# Replacements in a minibinder against a DUF177 domain protein

A tryptophan on a helix is the landmark of this site on the target, a DUF177 domain-containing protein from Bacillota. Beyond it spread strands and loops rich in acidic residues. All structures and binding outcomes here are a model's predictions, and none comes from an assay.

Target sequence: MMILDVKKLNGLKEYSGKAEFAFDPPEDLIDIPYVSFGGNAVAKISYDIFENGEVEISGEVKYRLKGLCSGCLKETETEVTGGIEARYTRNGDGEDYAYDGNIIDLKELFYDSIVWSMPRALSCGEDCKGVEY

Starting binder, 73 residues: NREAREYIDDFLERREKYSLRAKQRVREAFLAAWEELGDFYSPYDILRMVMQFLLALRKLEREERGGRPLGQQ

Predicted starting complex, target first:
């Protein structure tokens, strides 16, 4: 479950910290033909809780893509890193995002990190020789 | 440009966790980028560029704010 329980963290006086989440990204996040995820994605974040329940979240999502290299057509798998930078507020007119009550749902944030970081095509590397005649 | 406004407003309508300010930032950045790049790139590509740009901007804003969490005030 991809959440920050802000009430729990406040009660424990853990106003800064780190969290790690492993999850199965839905395949419909992929916009590259004949490519799939190569396993679970892992989000690693740092959070800071401020007055009035504002929460800053920074970090990254690492995920793998597998399929055919666009240059040489050989099966390949590559790791991609998507960034995370967000500020959550309770009142809905804050900086970047809103959350309701005591829980921040991180799902949309993690999926967006994958979607916006995803390469246009899969590549086996800069040393790719292309397809031989 | 009516098609650009419809595209971005439809995208933002589905973003329930965005604050109103975040939606305004994305909308304004998208329309500005569309005016310069709309003849050369698809709406999706422009949105992708905008979202990457805003990610970088949010990182700089966080680093410049320098605020302190509750336990360090």
């Amino acid at each position: 479950m991809m959440i920050l329980d802000v009430k729990k963290l406040n009660g424990l006086k853990e106003y800064s910290g780190k969290a790690e989440f492993a999850f199965d990204p839905p395949e419909d996040l992929i916009d590259i033909p004949y490519v799939s995820f190569g396993g679970n994605a892992v989000a690693k974040i740092s959070y800071d809780i401020f007055e009035n329940g504002e929460v800053e979240i920074s970090g990254e999502v690492k995920y793998r893509l597998k399929g055919l290299c666009s240059g040489c057509l050989k099966e390949t798998e590559t790791e991609v890193t998507g960034g995370i930078e967000a500020r959550y507020t309770r009142n809905g007119d804050g900086e970047d995002y809103a959350y309701d009550g005591n829980i921040i749902d991180l799902k949309e944030l993690f999926y967006d990190s994958i979607v916006w970081s995803m390469p246009r095509a899969l590549s086996c590397g800069e040393d790719c020789k292309g397809v031989e005649y | 440009n009516r098609e650009a406004r419809e595209y971005i407003d439809d995208f933002l309508e589905r973003r329930e966790k965005y604050s109103l300010r975040a939606k305004q930032r994305v909308r304004e950045a998208f329309l500005a980028a569309w005016e310069e790049l709309g003849d050369f790139y698809s709406p999706y590509d422009i949105l992708r560029m905008v979202m990457q740009f805003l990610l970088a901007l949010r990182k700089l804003e966080r680093e410049e704010r320098g605020g302190r969490p509750l336990g360090q005030q």

At the start, binder F11, Y44, L47, R48 and M51 gather around target W116. The loop after the binder's first helix runs beside target D96 to A98 and reaches E108 and D112. The binder's third helix crosses the target's strands at E85, and its tail lies over target F50. Each mutant is built on the working design, the best one so far, and compared with it.

## 1. A22R, G67Q

With A22R and G67Q, predicted affinity is higher than at the start. In helix 2, A22 only rests against target D96, whereas arginine adds a salt bridge to it. In the tail, Q67 lies against target F50, which glycine hardly reached. Either could account for the gain, and both enter the working design.

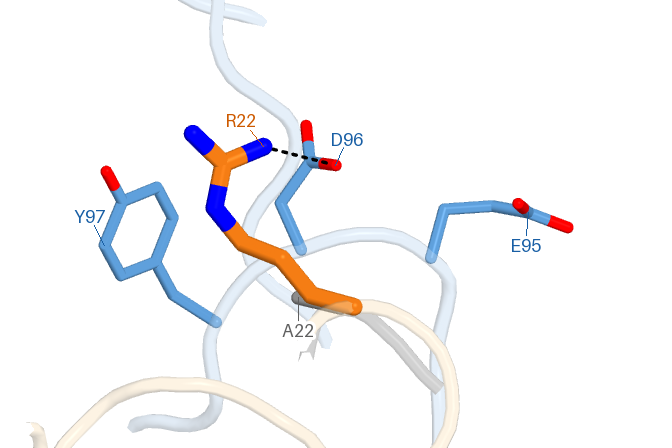
A22R beside target E95, D96 and Y97, with the old side chain gray, the new one orange and target residues blue. Throughout, dashed lines are the polar contacts of just the one model drawn; the text goes by what most predictions agree on, which may be fewer bonds.

## 2. R22Q, R65H, P69E

R22Q, R65H and P69E together are predicted to diminish binding. Q22 hydrogen-bonds to the backbone of target D96 but cannot pair with its charge. H65 gives up salt bridges to target E54 and E56, and E69 leaves target D48 and F50. Losing positive charge over an acidic surface is a plausible cause. The working design stays.

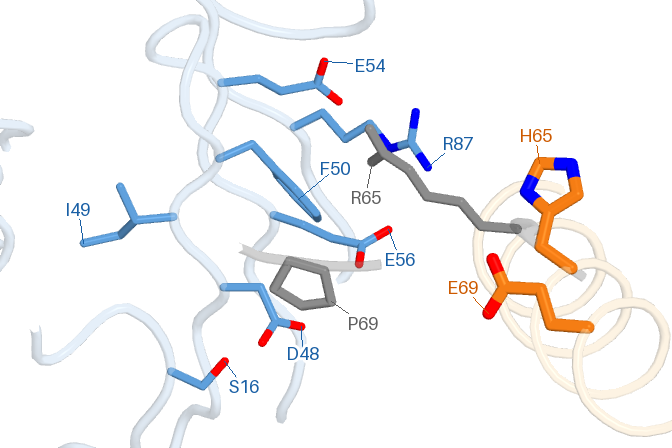
R65H and P69E with target D48, F50, E54 and E56.

## 3. P69G, G71S

The tail replacements P69G and G71S reduce predicted binding and are dropped. G69 loses proline's contact with target D48 and F50, and S71 holds no lasting contact where glycine grazed target Y15. Binder Q67 also leaves target F50. Glycine in place of a rigid proline may loosen the tail, though the two replacements are not separated.

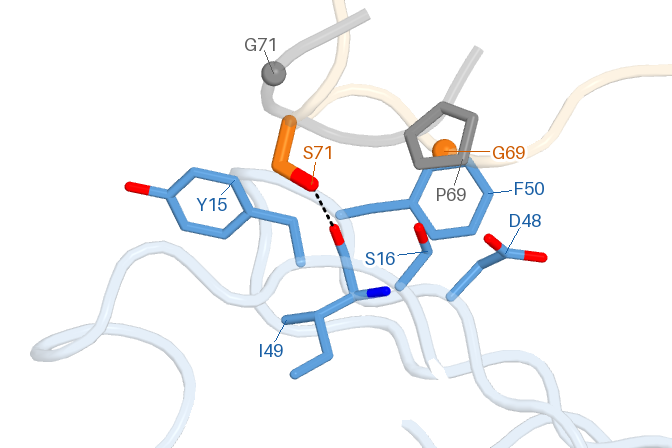
P69G and G71S near target Y15, D48 and F50.

## 4. R5E, K17S, R21K

The mutant carrying R5E, K17S and R21K is more likely to bind, by the model, and becomes the working design. S17 keeps the backbone pairing with target A98 and trades lysine's salt bridge to target D105 for backbone and side-chain hydrogen bonds to target E108. The backbone of binder E16 now bonds to that glutamate too, suggesting that a small residue lets the loop close around the carboxylate.

K21 still touches target E95 but loses the salt bridge, and binder position 5 remains off the interface. S17 is the most visible change, although the gain belongs to the set.

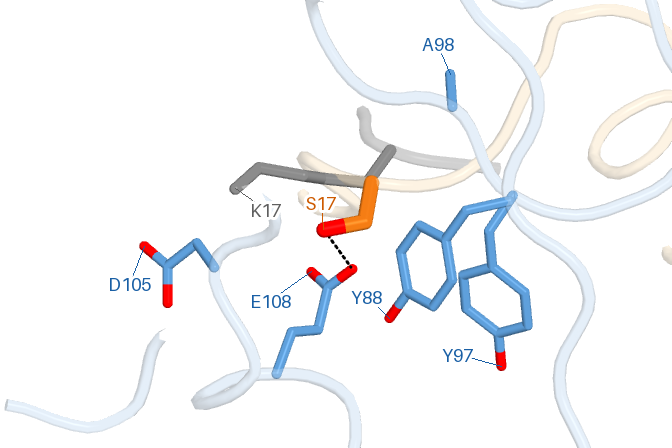
K17S among target A98, D105 and E108.

## 5. F11Q, E16N

F11Q with E16N is predicted to be neutral, so neither is kept. In helix 1, Q11 only brushes target W116, where phenylalanine sat against it, while binder R15 gains contact with that ring and loses its salt bridge to target E108. N16 preserves the hydrogen bond to target E108, as suits a bond made by the backbone.

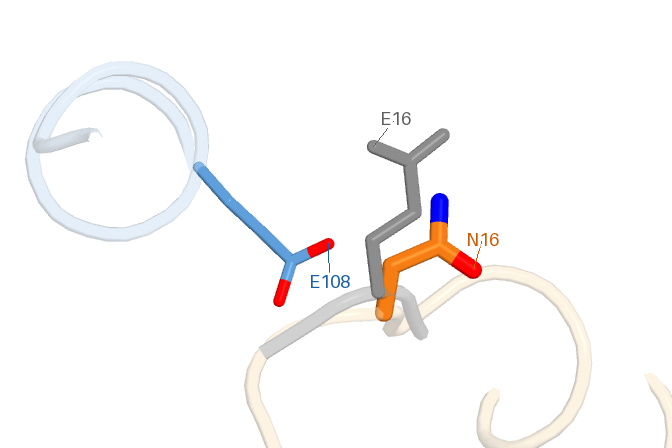
E16N next to target E108.

## 6. S17K, R22A

Predicted affinity is far lower with S17K and R22A, which restore the starting residues. K17 retains backbone bonds to target A98 and E108 but lacks serine's side-chain bond. A22 loses the salt bridge to target D96 and the hydrogen bond to target Y97. At least one of binder S17 and R22 appears to matter greatly, and both stay.

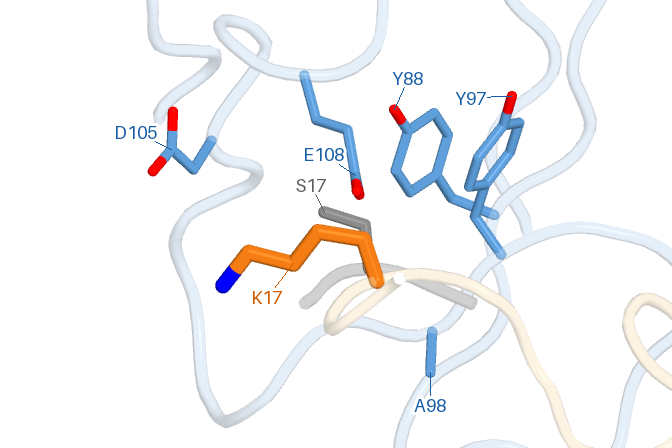
S17K with target Y97, A98 and E108.

## 7. R15E, S19R, R22K

R15E, S19R and R22K make the binder much less likely to bind, by the model. It cannot be placed reliably, so its new contacts are unknown. In the working design, R15 pairs with target E108 and D112, S19 bonds to the backbone of target G94 and D96, and R22 holds target D96 and Y97. Glutamate might be repelled by the acids, and arginine might crowd serine's place.

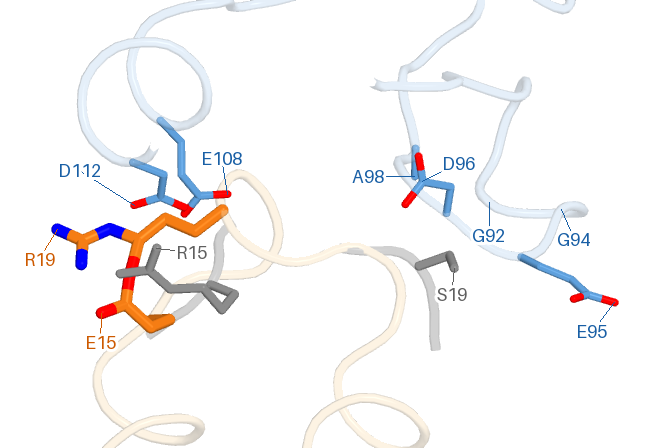
S19R and R15E, with the mutant laid onto the earlier design's pose, near target G94, D96, E108 and D112.

## 8. R14Y, R22A, R65G

The combination of R14Y, R22A and R65G is predicted to be strongly deleterious. Binder position 14 only skims target E108 with either residue. A22 again forfeits the polar links to target D96 and Y97, and G65 loses target F50, E54 and E56. The missing arginines at 22 and 65 seem the likelier causes.

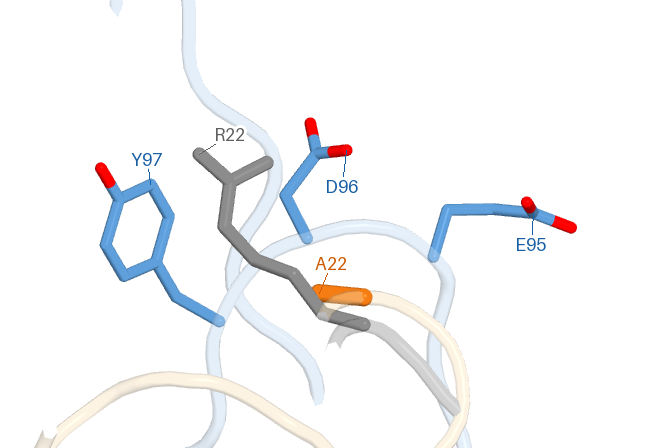
R22A beside target E95, D96 and Y97.

## 9. R62S, Q72N

After R62S and Q72N, predicted binding is reduced. From helix 3, R62 stretches across target E56 and S58 and forms a salt bridge with target E85, while serine scarcely reaches either acid. Q72 had only a faint contact with target S16 to lose, which points toward position 62 without isolating it.

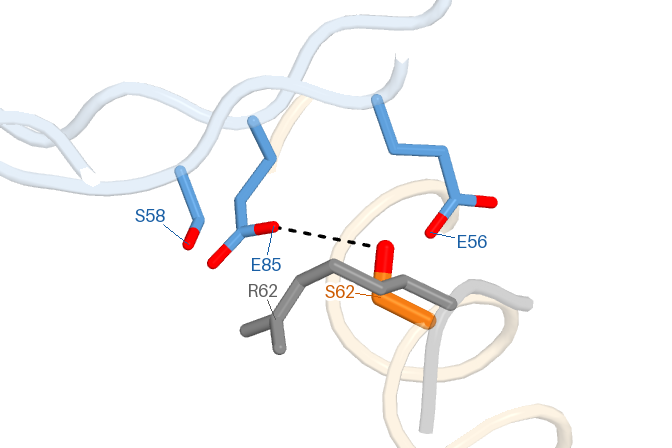
R62S facing target E56, S58 and E85.

## 10. E16P, R22L, Y44M

E16P, R22L and Y44M lower predicted affinity. Proline has no backbone NH, and P16 loses the hydrogen bond to target E108. L22 covers target D96 and Y97 but offers them no polar partner. M44 makes only glancing contact with target V115 and W116, where tyrosine lay closely. Any of these losses could contribute.

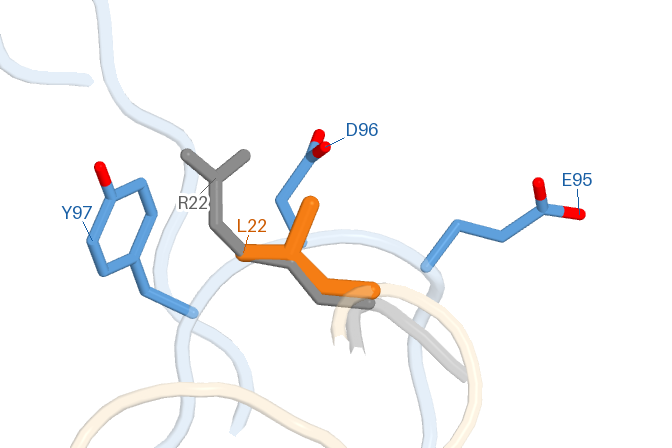
R22L with target E95, D96 and Y97.

## 11. R15S, R48N, L70F

R15S, R48N and L70F are predicted to diminish binding sharply. S15 loses the salt bridges to target E108 and D112. N48 stays against target W116 and bonds to its backbone instead of that of target M118. F70 reproduces leucine's contacts with target Y15, I49, F50 and E51. The loss of R15 is the clearest chemical change, and so the leading suspect.

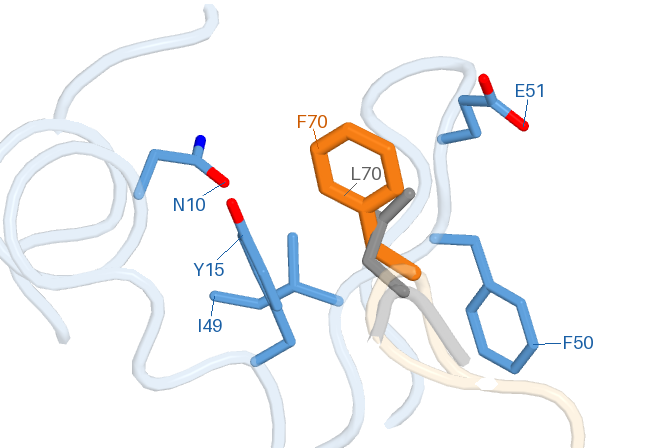
L70F among target Y15, I49, F50 and E51.

## 12. R48Y, P69W, L70F

Predicted binding is essentially unchanged by R48Y, P69W and L70F, and the working design stands. Y48 keeps arginine's contact with target W116 and its bond to the backbone of target M118, and also touches target S117. W69 and F70 lose their hold on the target's F50 region. Either these tail contacts contribute little or tyrosine offsets their loss, so lost contact alone may not explain mutant 3.

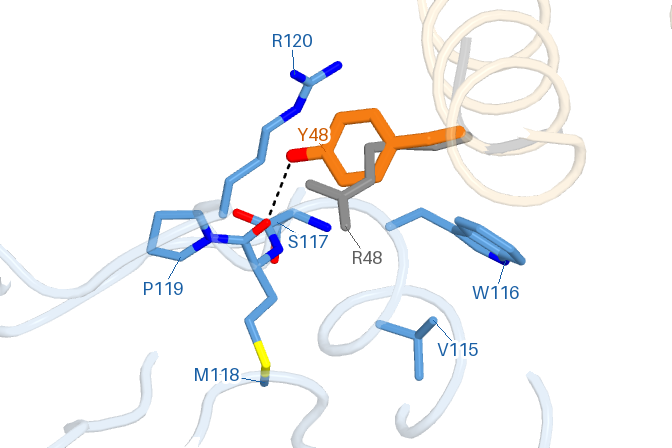
R48Y beside target W116, S117 and M118.

## 13. R22I, R58M, Q72G

With R22I, R58M and Q72G, predicted affinity is much lower. Binder R22 and R58 converge on target D96 from helices 2 and 3, each forming a salt bridge. I22 still touches that aspartate and M58 lies against target E85 and Y97, but neither carries a charge. Binder R25 picks up a bridge to target D96, apparently without making up the difference. G72 loses only a marginal contact.

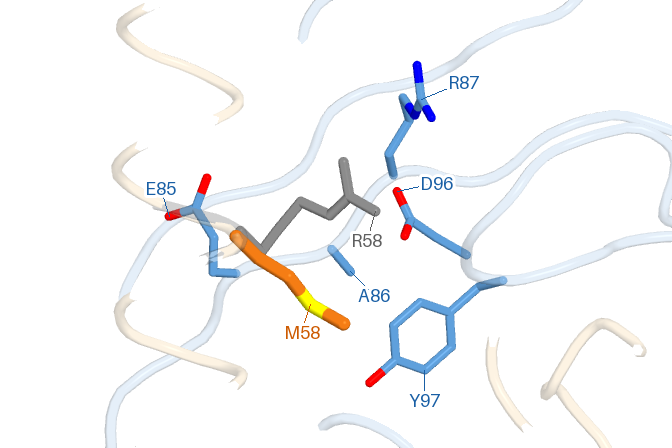
R58M with target E85, R87, D96 and Y97.

## 14. Y44F, L70I

Y44F and L70I are predicted to be neutral and are not carried forward. F44 meets target V115 and W116 as tyrosine did, suggesting that the hydroxyl is dispensable. I70 keeps leucine's neighbours and its backbone pairing with target I49, and now also leans on that residue.

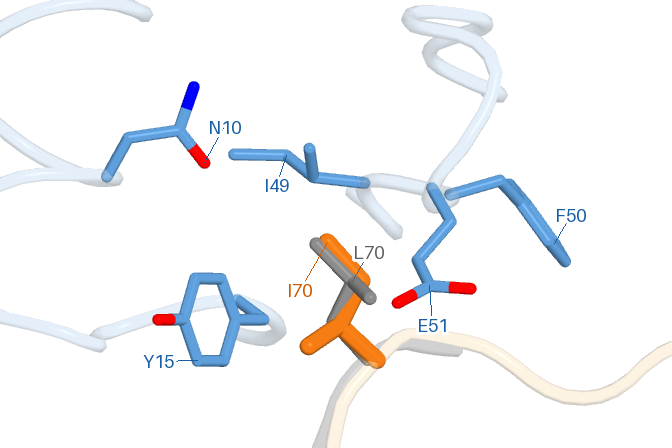
L70I among target Y15, I49, F50 and E51.

## 15. R15L, R48Q, M51P

By the model, the mutant with R15L, R48Q and M51P is far less likely to bind. The pose shifts: L15 lies against target D112, V115 and W116 with no salt bridges, and binder E16 and S17 lose their backbone bonds to the target. Q48 bonds to the backbone of target W116 but no longer rests against it. P51 still touches that tryptophan, though proline may distort helix 3.

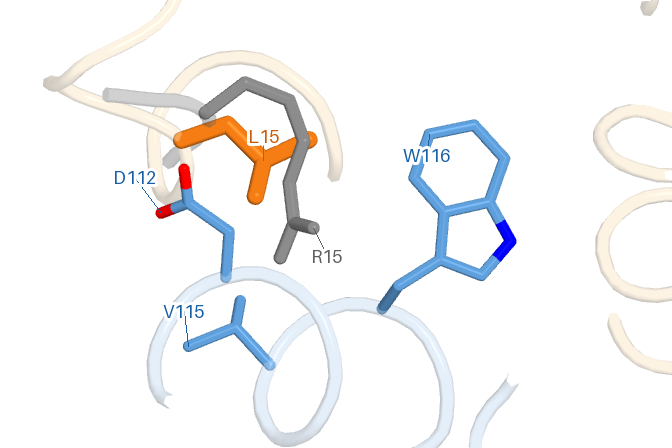
R15L, with the old binder laid onto the new pose, near target D112, V115 and W116.

## 16. E16P, R22L, P69G

E16P, R22L and P69G are predicted to be deleterious. As in mutant 10, P16 loses the backbone bond to target E108, and L22 touches target D96 and Y97 without bonding to them. G69 leaves target D48 and F50. The similar outcome implicates the shared pair, although P69G also featured in the decline of mutant 3.

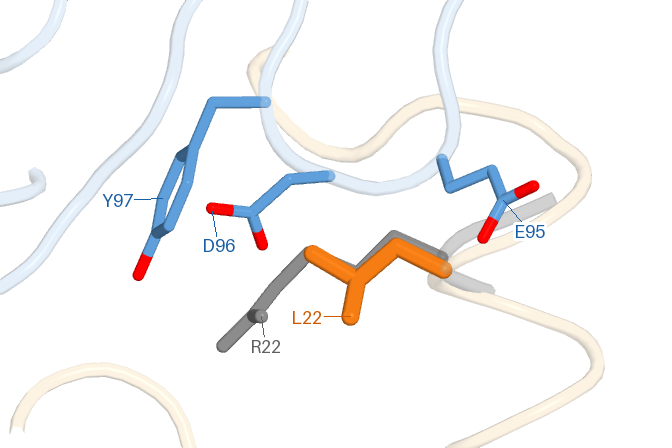
R22L against target E95, D96 and Y97.

## 17. S17Q, M51F, L70R

Predicted binding is greatly reduced by S17Q, M51F and L70R. Q17 keeps the backbone bonds to target A98 and E108, but its side chain bonds to the backbone of target D105 instead of to E108. F51 stays on target W116, and R70 adds a hydrogen bond to target N10. Extra bulk at 17 or 51 may be costly, but the contacts do not explain so large a drop.

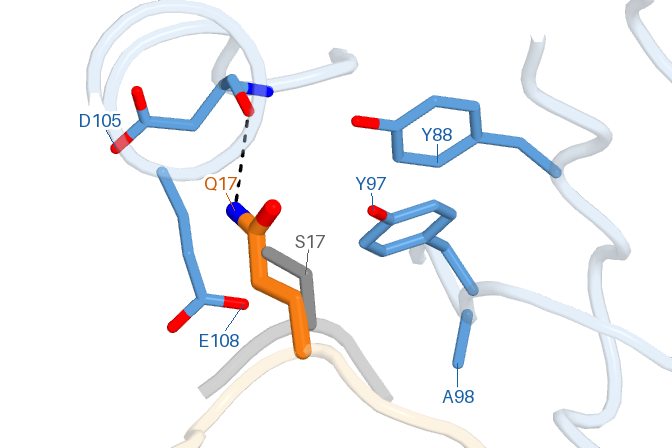
S17Q among target A98, D105 and E108.

## 18. K59R, R62K

Swapping the basic residues of K59R and R62K lowers predicted affinity. R59 gains a salt bridge to target E85. K62 keeps its own bridge there and hydrogen-bonds to target S58, but no longer lies across target E56 and S58. Since net charge is the same, shape probably matters, perhaps the broad, flat end of arginine at 62.

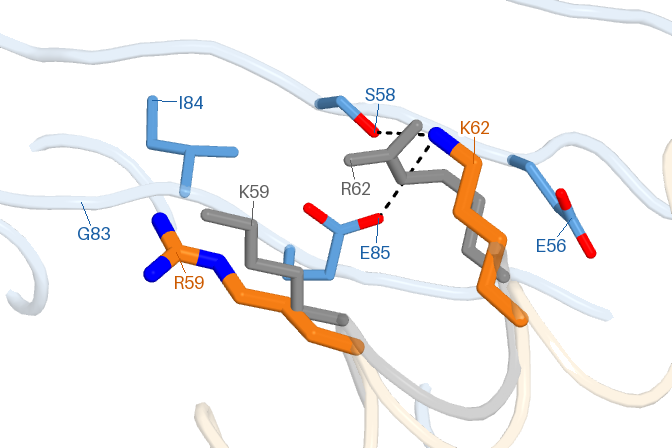
R62K and K59R facing target E56, S58 and E85.

## 19. Y18D, Q52N

Y18D and Q52N leave predicted affinity about the same and are not adopted. D18 still touches target Y97, although it brings a like charge near target E108, and N52 retains the bond to the backbone of target W116. Binder S17 loses its side-chain bond to target E108, hinting that serine's small size may count for more than that bond.

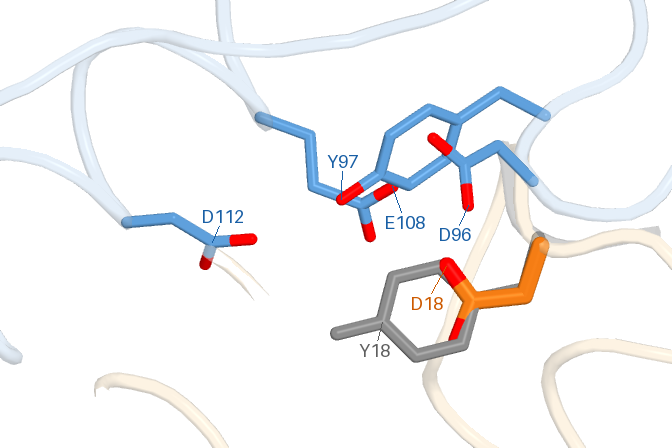
Y18D near target D96, Y97, E108 and D112.

## The resulting design

The best design overall is mutant 4, which carries R5E, K17S, R21K, A22R and G67Q. Its predicted affinity is far higher than that of the start, and its interface is modelled with confidence.

Final sequence: NREAEEYIDDFLERRESYSLKRKQRVREAFLAAWEELGDFYSPYDILRMVMQFLLALRKLEREERGQRPLGQQ

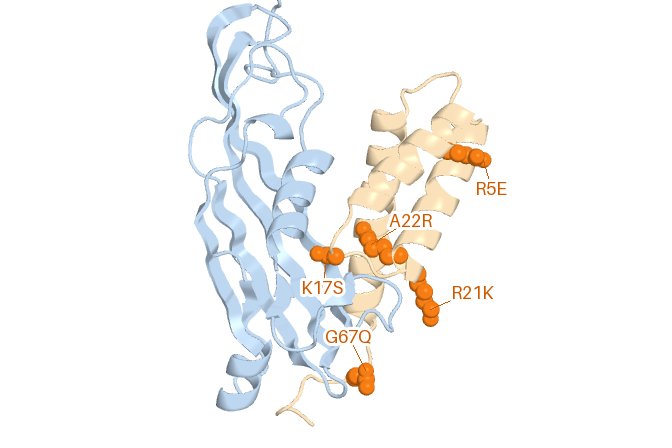
The whole final complex, with the target pale blue, the binder pale orange and side chains that differ from the start as orange spheres.

## What this target wants from a binder

The predictions favor arginines facing the target's acids: binder R15 at target E108 and D112, R22 and R58 at target D96, R62 at target E85, and R65 at target E54 and E56. Every mutant that replaces one of them has lower predicted affinity, though always with other replacements alongside, so individual roles remain inferences.

In the binder's first loop, they favor a small polar residue at 17, a backbone NH at 16 and probably serine at 19, which together bond to target E108 and the stretch from G94 to A98. Target W116 is enclosed by aromatic and long side chains at binder positions 44, 47, 48 and 51. There is latitude here, since F11Q, Y44F, R48Y and Q52N all appear in mutants predicted to be neutral, as do other hydrophobic residues at tail position 70.

The predictions argue against neutralizing or reversing the interface arginines, against long side chains at binder position 17 and proline at 16 or 51, and, more tentatively, against glycine at 69.